Researcher: The target is a Sel1 repeat-containing protein from Gammaproteobacteria: MLLNLSRKKSASISLQAAMTLTEWSERTIRRRVADGSLQCVSDNTASNKTLIYLKSIEADLCIPLSADDIELLKAADAGDAPAQTDLALLFLIHGKAKSAAYWLELAAKQNFPDAMHWLGRCYLCGEGFVKDETLALMWIAKAASLGHPVAQAQVEALSRQ

The starting binder is this nanobody: EVQLVESGGGLVQPGGSLTLSCAASGFTFSKSLMAWYRQAPGKKRELVAGISSRGTTLYMDSVKGRFTISRDNAKNSVYLQMNSLRAEDTAVYYCARFRFVNRDNLGIIISWGQGTLVTVSS

Co-folded model of the target and the binder:
Amino acid sequence: MLLNLSRKKSASISLQAAMTLTEWSERTIRRRVADGSLQCVSDNTASNKTLIYLKSIEADLCIPLSADDIELLKAADAGDAPAQTDLALLFLIHGKAKSAAYWLELAAKQNFPDAMHWLGRCYLCGEGFVKDETLALMWIAKAASLGHPVAQAQVEALSRQ
Amino acid sequence: EVQLVESGGGLVQPGGSLTLSCAASGFTFSKSLMAWYRQAPGKKRELVAGISSRGTTLYMDSVKGRFTISRDNAKNSVYLQMNSLRAEDTAVYYCARFRFVNRDNLGIIISWGQGTLVTVSS
Repeated sequence: MLLNLSRKKSASISLQAAMTLTEWSERTIRRRVADGSLQCVSDNTASNKTLIYLKSIEADLCIPLSADDIELLKAADAGDAPAQTDLALLFLIHGKAKSAAYWLELAAKQNFPDAMHWLGRCYLCGEGFVKDETLALMWIAKAASLGHPVAQAQVEALSRQ
Repeated sequence: EVQLVESGGGLVQPGGSLTLSCAASGFTFSKSLMAWYRQAPGKKRELVAGISSRGTTLYMDSVKGRFTISRDNAKNSVYLQMNSLRAEDTAVYYCARFRFVNRDNLGIIISWGQGTLVTVSS
């Protein structure tokens, strides 16, 4: 009876979040849920969401997670754009640029200028993407148009008309 | 020398449509980021839409779903199809080309056309 109580502080995360933390495919995660090697929260057919207990992938994490990082992850998974951006930076620090790209794109879709600016840098350097200076400029220009001060300074540095 | 020549502006009623065109020369168009900016009276010039060399598009929220940016690399041209026009879309529209300079500082040069006036009024 108390097994769930012993785990009541265990975080649960989306399937997509688990993919970024393990670098596994969706198919691999769903297979491991089906065969019982991953623990998930009971599926709610109305929501059709799969939530994975973070503890069940602990041995397979591609980055270390502190208690503060777990809180960051929960906020990012809940849709908080600043948290998604900060989580992406945590992935970048550990060389996990593809995982970082997932979170940056989510934050950029919410018009968060810091995420747009980081996406621009990632495209410029080829981190998580095929290097593309033109797309990098496009993201930096959009961040500047939304008031990002560093991006504005970059766009204005040698601008002539 | 980079040259960008906008055309297609004019007077249109609210709810109407216009297509803007920009003819480009003096650079390798097919490898360049192109964009449309606009400047309403008394306001700063603002991004409207952008299109990468690979055809990926971005739109500001105020125009998403109403405007479509496209490019034709064979004609060295970029276009802006503007539908469901509103009075707030009244502005001079500028074609723009972006170029990196000094990669360590991420400096950017924007080359501008002369602009084409779009007036949305009843």

Where is the site?

Modeller: It is mostly helical, centred on target residues E133 to L146, with L124 and the stretch from Q154 to L158 alongside. Numbering is sequential along each chain, rather than by an antibody scheme. Every structure and binding outcome here comes from computation, not experiment.

Researcher: What's the verdict on L33A/I109K?

Modeller: Favourable: predicted binding improves greatly, and this mutant becomes the running best. The start has no reliable placement on the target. Now A33 in CDR1 rests against target T134 and L137, while K109 in CDR3 grazes target L158. Alanine may let the helix approach more closely than leucine does, but the pair shares the credit.

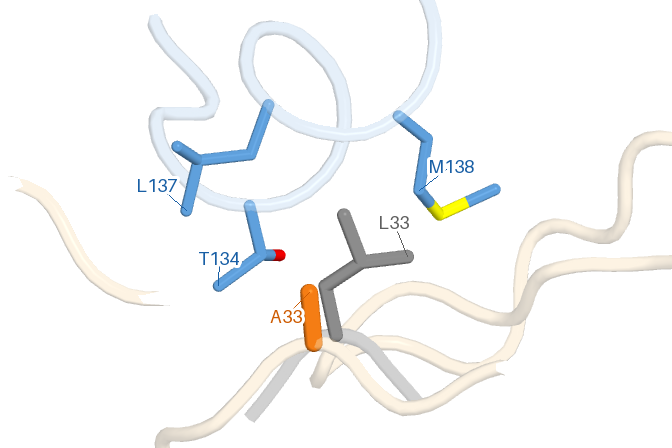
L33A beside target T134, L137 and M138, with the old side chain gray, the new one orange and target residues blue. Dashes in these pictures mark polar contacts in a single prediction; the discussion ignores those that don't recur across predictions.

Researcher: Explain what S52L/T56W does to binding.

Modeller: It severely impairs predicted binding, so the running best stays. In CDR2, S52 lies against target T134 and L135, and T56 against L135. With both enlarged, the nanobody can no longer be placed with confidence. Crowding is a plausible cause, though either edit could be responsible.

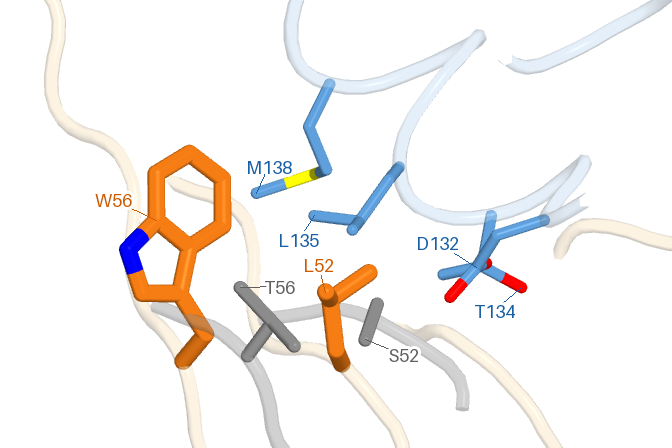
S52L/T56W with target D132, T134, L135 and M138.

Researcher: Tell me if G50M/I51K compromises binding.

Modeller: Yes, predicted binding is compromised, and both edits are dropped. These CDR2 positions originally just brush target M138. K51 still does, while M50 presses on target M138 and K142. Binder L47 gains target S145, and binder S52 trades target L135 for M138. The methionine may shift the loop, or lysine may disturb a position that usually faces the nanobody's core.

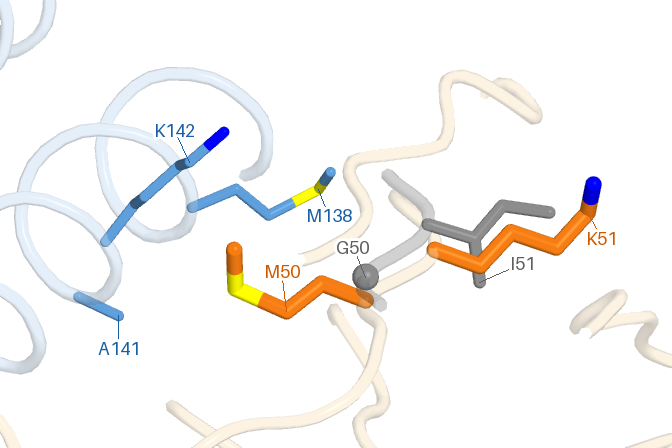
G50M/I51K with target M138, A141 and K142.

Researcher: How would F98L change the interaction with the target?

Modeller: It is predicted to strengthen it, so F98L joins the running best. In CDR3, the phenylalanine lies against target L137, M138 and A141, whereas leucine only skims L137 and A141. Reduced contact doesn't itself explain a gain; perhaps the rigid ring fits awkwardly against this helix.

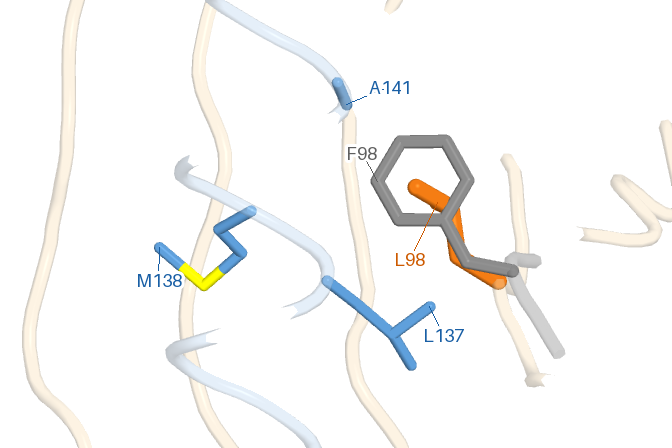
F98L with target L137, M138 and A141.

Researcher: After K109I, does binding go down?

Modeller: Yes, it goes down in the prediction, so K109 stays. In this background, both lysine and the original isoleucine lean on target L158. With isoleucine, binder L98 gains target M138 and binder L106 loses target L124. This reversal shows that lysine contributes in its own right, although its direct contact doesn't reveal why.

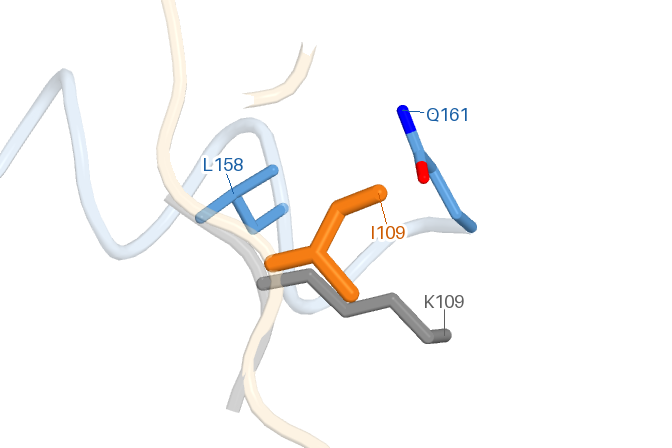
K109I with target L158 and Q161.

Researcher: What's the verdict on R99S/F100L/G107T?

Modeller: Favourable: modelled binding improves, and all three CDR3 edits carry forward. Position 99 grazes target L137 either way. L100 keeps the phenylalanine's contacts with target E133 and L137 but gives up L124 and I140. T107 settles against target E156, where glycine only skims Q154 and L158.

Elsewhere, binder R103 gains a salt bridge to target E133, and binder L106 swaps a backbone hydrogen bond to target Q154 for packing. Binder A33 and M60 lose target L137 and S145, respectively. The new charge pairing and packing may outweigh the losses, but no single edit can claim the gain.

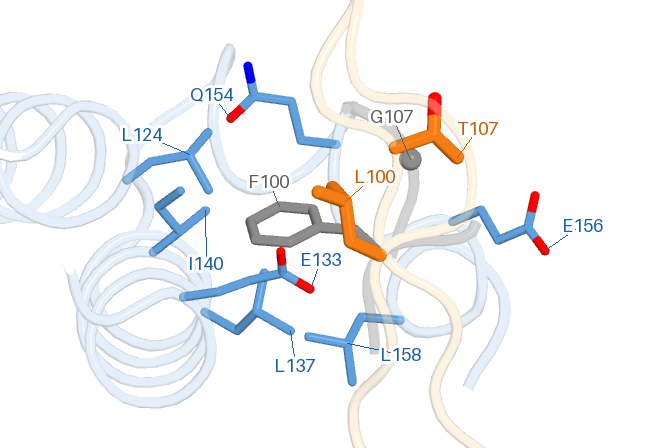
F100L/G107T with target L124, E133, L137, I140, Q154, E156 and L158.

Researcher: Explain what T56D does to binding.

Modeller: It leaves predicted binding about unchanged, and the running best keeps T56. Aspartate preserves the contact with target L135 but puts a negative charge near target D132. Binder S52 and M60 gain target M138 and S145, respectively, while binder L58 loses target K142. Any repulsion seems mild or offset.

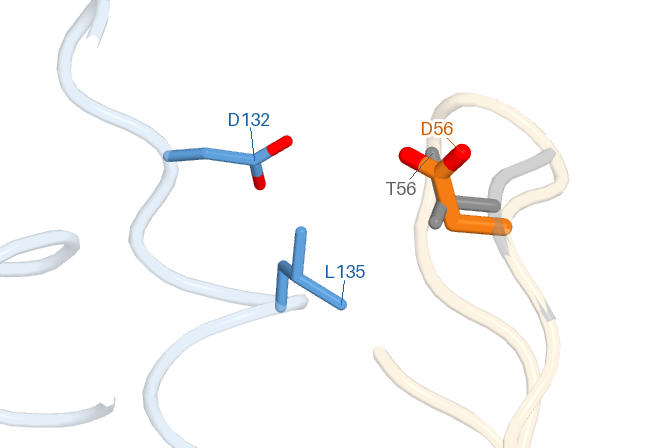
T56D with target D132 and L135.

Researcher: Tell me if A33W/L98V compromises binding.

Modeller: Yes, badly, according to the prediction, and neither edit is kept. A33 now rests only on target T134, whereas tryptophan also reaches L137, M138 and A141. L98 sits firmly against target L137 in the running best, but the shorter valine hardly reaches it. Binder I108 gains packing on target Q154, and binder S53 loses its packing on target T134. The large ring may wedge the surfaces apart, though valine could also contribute.

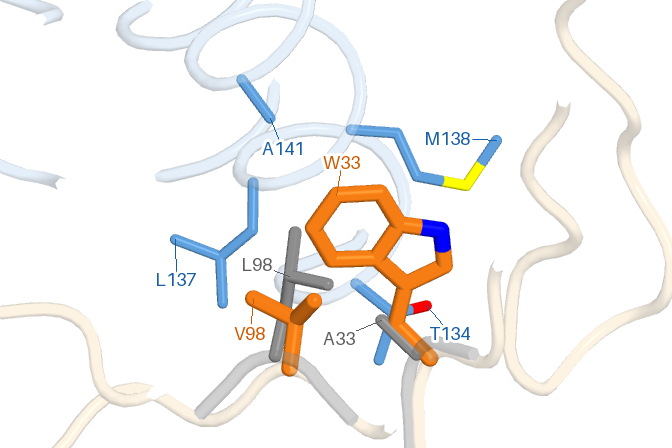
A33W/L98V with target T134, L137, M138 and A141.

Researcher: How would G50S/L58W/R103K change the interaction?

Modeller: It is expected to weaken it greatly, so the running best stands. S50 meets target M138 more fully than glycine does. L58 spans target M138, W139 and K142, but tryptophan retains only K142. K103 loses arginine's salt bridge to target E133 and sits near the similarly charged target K131.

Binder Y59 and M60 also let go of target K142, and binder S52 of target L135. New packing by binder L47, L100 and L106 apparently cannot compensate, and the blame can't be assigned to one edit.

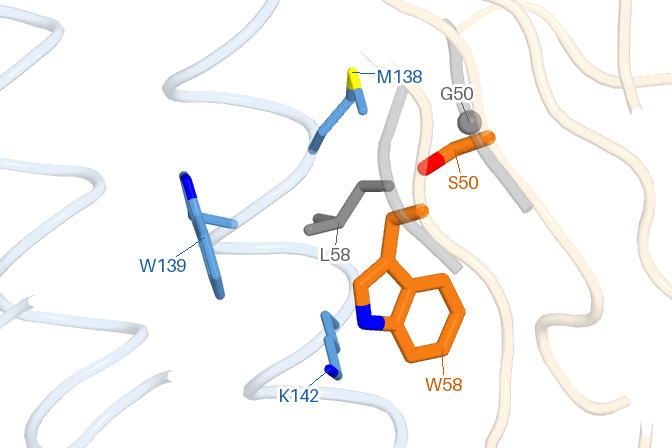
G50S/L58W with target M138, W139 and K142.

Researcher: After T56L/L100K, does binding drop?

Modeller: Yes, predicted binding drops, and the mutant is set aside. The direct partners are unchanged: target L135 for position 56, and target E133 and L137 for position 100. Binder A33 and S52 gain target M138, but binder L58 loses target K142 and binder R103 loses its salt bridge. Lysine beside a glutamate looks attractive, yet it may compete with R103 while suiting the hydrophobic L137 poorly. Its effect isn't separated from that of T56L.

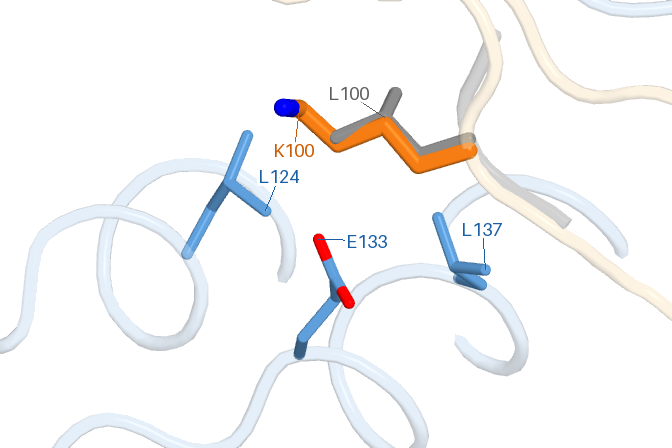
L100K with target L124, E133 and L137.

Researcher: What's the verdict on L106I?

Modeller: Neutral. Computed binding is essentially unchanged, so L106 remains. Both isomers lie against target L124 and Q154, suggesting that this CDR3 position tolerates either branching pattern. Binder R103 gains packing on target L124 and a hydrogen bond to its backbone, without a clear benefit.

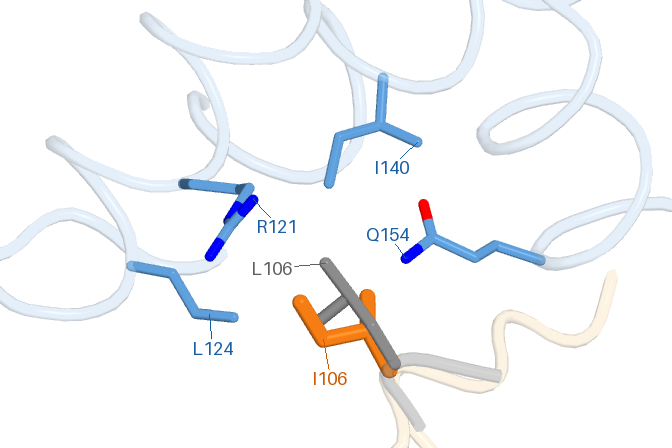
L106I with target R121, L124, I140 and Q154.

Researcher: Explain what S52T/L100D/N105Q does to binding.

Modeller: It sharply impairs modelled binding, and none of these edits carries forward. T52 keeps serine's contacts with target T134 and L135. Q105 makes a backbone hydrogen bond to target Q154, which asparagine only brushes. D100 gives up leucine's packing on target E133 and L137, merely grazing L124 and L137. Binder T56 loses target L135, while binder L98 gains target M138. An acid near a glutamate and hydrophobic side chains is a likely liability, though the other edits may matter too.

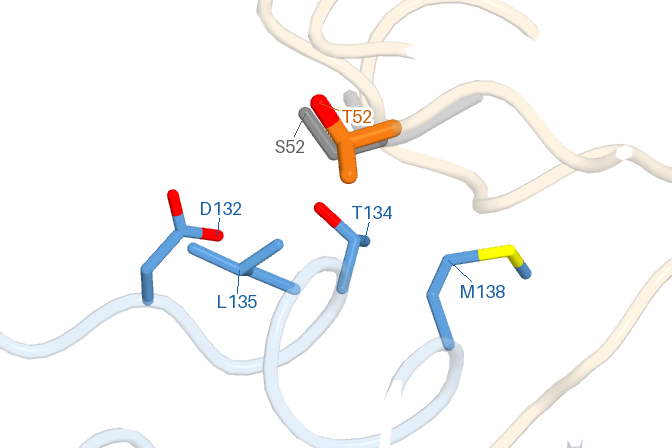
S52T with target D132, T134, L135 and M138.

Researcher: Tell me if G50Y/S53T compromises binding.

Modeller: Yes, predicted binding is severely compromised, leaving the running best in place. G50 lies just within reach of target M138, and S53 nestles against target T134 with backbone and side-chain hydrogen bonds. The mutant has no dependable bound arrangement. Tyrosine may not fit where glycine sits, or threonine's extra methyl group may upset those bonds.

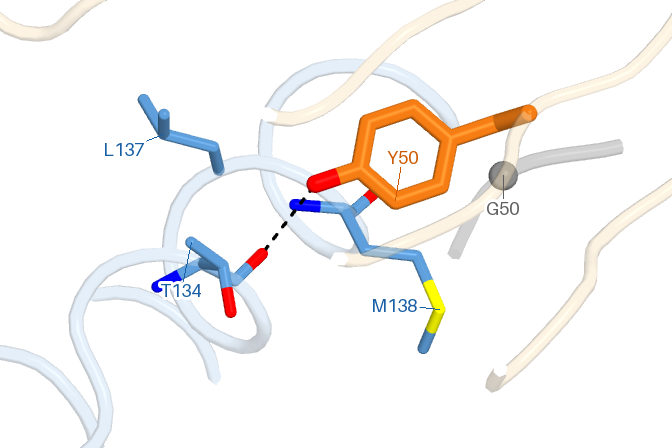
G50Y with target T134, L137 and M138.

Researcher: How would T56E/L106I/T107L change the interaction?

Modeller: It likely wouldn't change it much, by the prediction, so these edits aren't adopted. E56 still meets target L135, and I106 still meets target L124 and Q154. L107 exchanges threonine's packing on target E156 for glancing contact with Q154 and L158, and binder M60 gains target S145. These positions seem tolerant, although opposing effects could cancel.

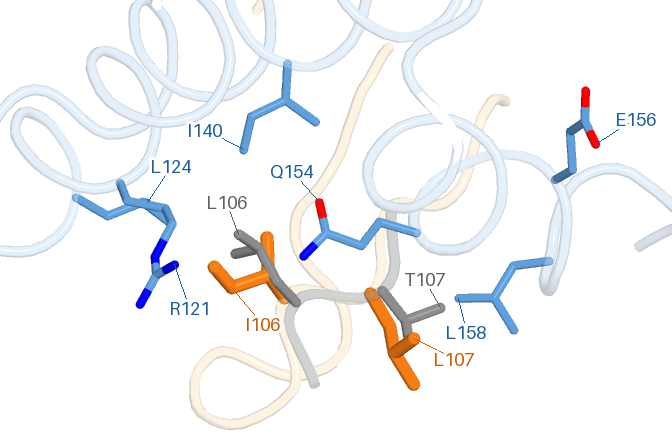
L106I/T107L with target R121, L124, I140, Q154, E156 and L158.

Researcher: After R54K, does binding go down?

Modeller: No, predicted binding stays about level, and R54 is retained. Either side chain in this CDR2 position only skirts target V130, K131 and D132, while binder M60 picks up target S145. Keeping the same charge at the rim plausibly changes little.

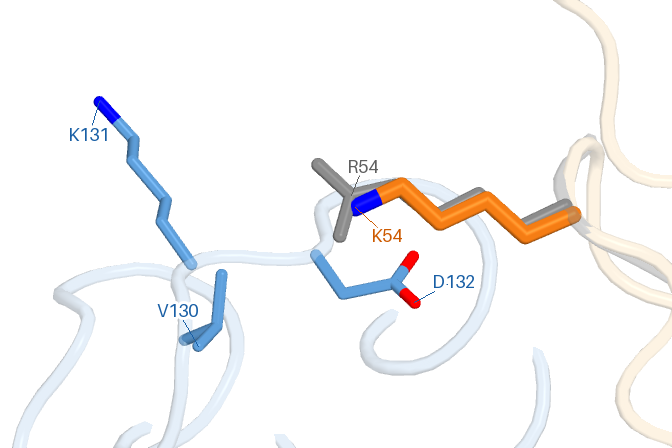
R54K with target V130, K131 and D132.

Researcher: What's the verdict on A33Y?

Modeller: Unfavourable, with much weaker predicted binding, so alanine stays. Tyrosine extends beyond target T134 to L137 and M138, and binder M60, R103 and I110 gain contacts too. However, binder L98 and L100 both lose their packing on target L137, as though the ring displaces CDR3. This edit stands alone, and it agrees with the leucine and tryptophan variants in suggesting that position 33 has little room.

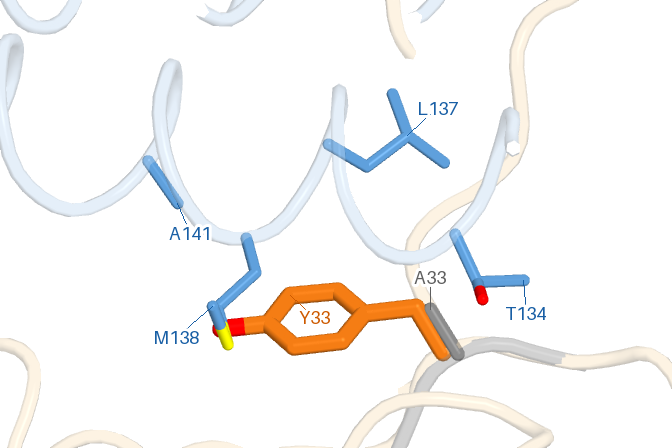
A33Y with target T134, L137, M138 and A141.

Researcher: Explain what S32Y/G50Y does to binding.

Modeller: It greatly impairs computed binding, and both edits are discarded. S32 in CDR1 and G50 in CDR2 make only faint contact with target T134 and M138, respectively. With the tyrosines, no convincing placement emerges. Faint contact need not mean there is room for a ring, although neither edit is isolated here.

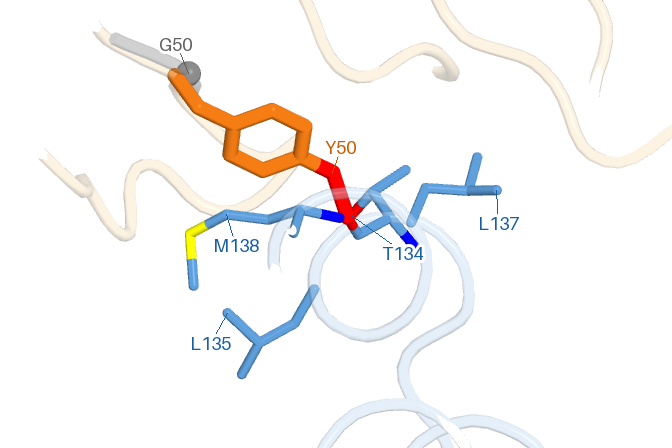
G50Y with target T134, L135, L137 and M138.

Researcher: Tell me if S52G compromises binding.

Modeller: No, predicted binding is intact, but without a clear gain the running best keeps S52. Serine's packing on target T134 and L135 gives way to light contact with T134 and M138. Binder R103 adds packing on target L124 and a hydrogen bond to its backbone. The serine side chain appears dispensable, or its loss is compensated.

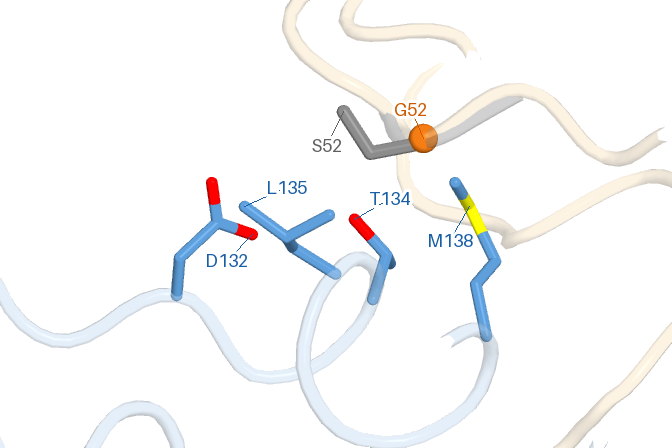
S52G with target D132, T134, L135 and M138.

Researcher: Which design is best overall?

Modeller: The one carrying L33A/F98L/R99S/F100L/G107T/I109K. It is predicted to bind far better than the start, with a confidently modelled interface. Its sequence is: EVQLVESGGGLVQPGGSLTLSCAASGFTFSKSAMAWYRQAPGKKRELVAGISSRGTTLYMDSVKGRFTISRDNAKNSVYLQMNSLRAEDTAVYYCARLSLVNRDNLTIKISWGQGTLVTVSS

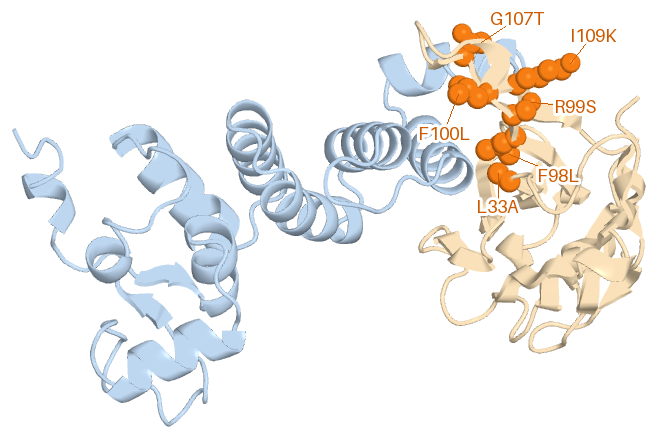
The final complex, with the target pale blue, the binder pale orange and side chains that differ from the start as orange spheres.

Researcher: What does this target want from a binder?

Modeller: The predictions favour medium-sized aliphatic side chains around target L137, supplied by binder L98, L100 and I108. I108 also forms backbone hydrogen bonds with target Q154 and E156, while binder Y37, I110 and W112 cover target L158. Binder L58 spans target M138, W139 and K142, with binder L47, Y59 and M60 also holding K142. The polar anchors include binder S53 on target T134 and binder R103 on target E133. Many of these roles rest on modelled contacts rather than isolated edits.

On the binder, the predictions also favour alanine at 33, leucine over phenylalanine at 98, and lysine over isoleucine at 109, with some latitude at 54, 56, 106 and 107. Every mutant that replaces G50, enlarges S52 or puts a charge at 100 fares worse, though always alongside other edits. Above all, the predictions favour keeping positions 33 and 50 small and avoiding aromatic bulk there, which probably lets the surrounding loops settle against the target helix.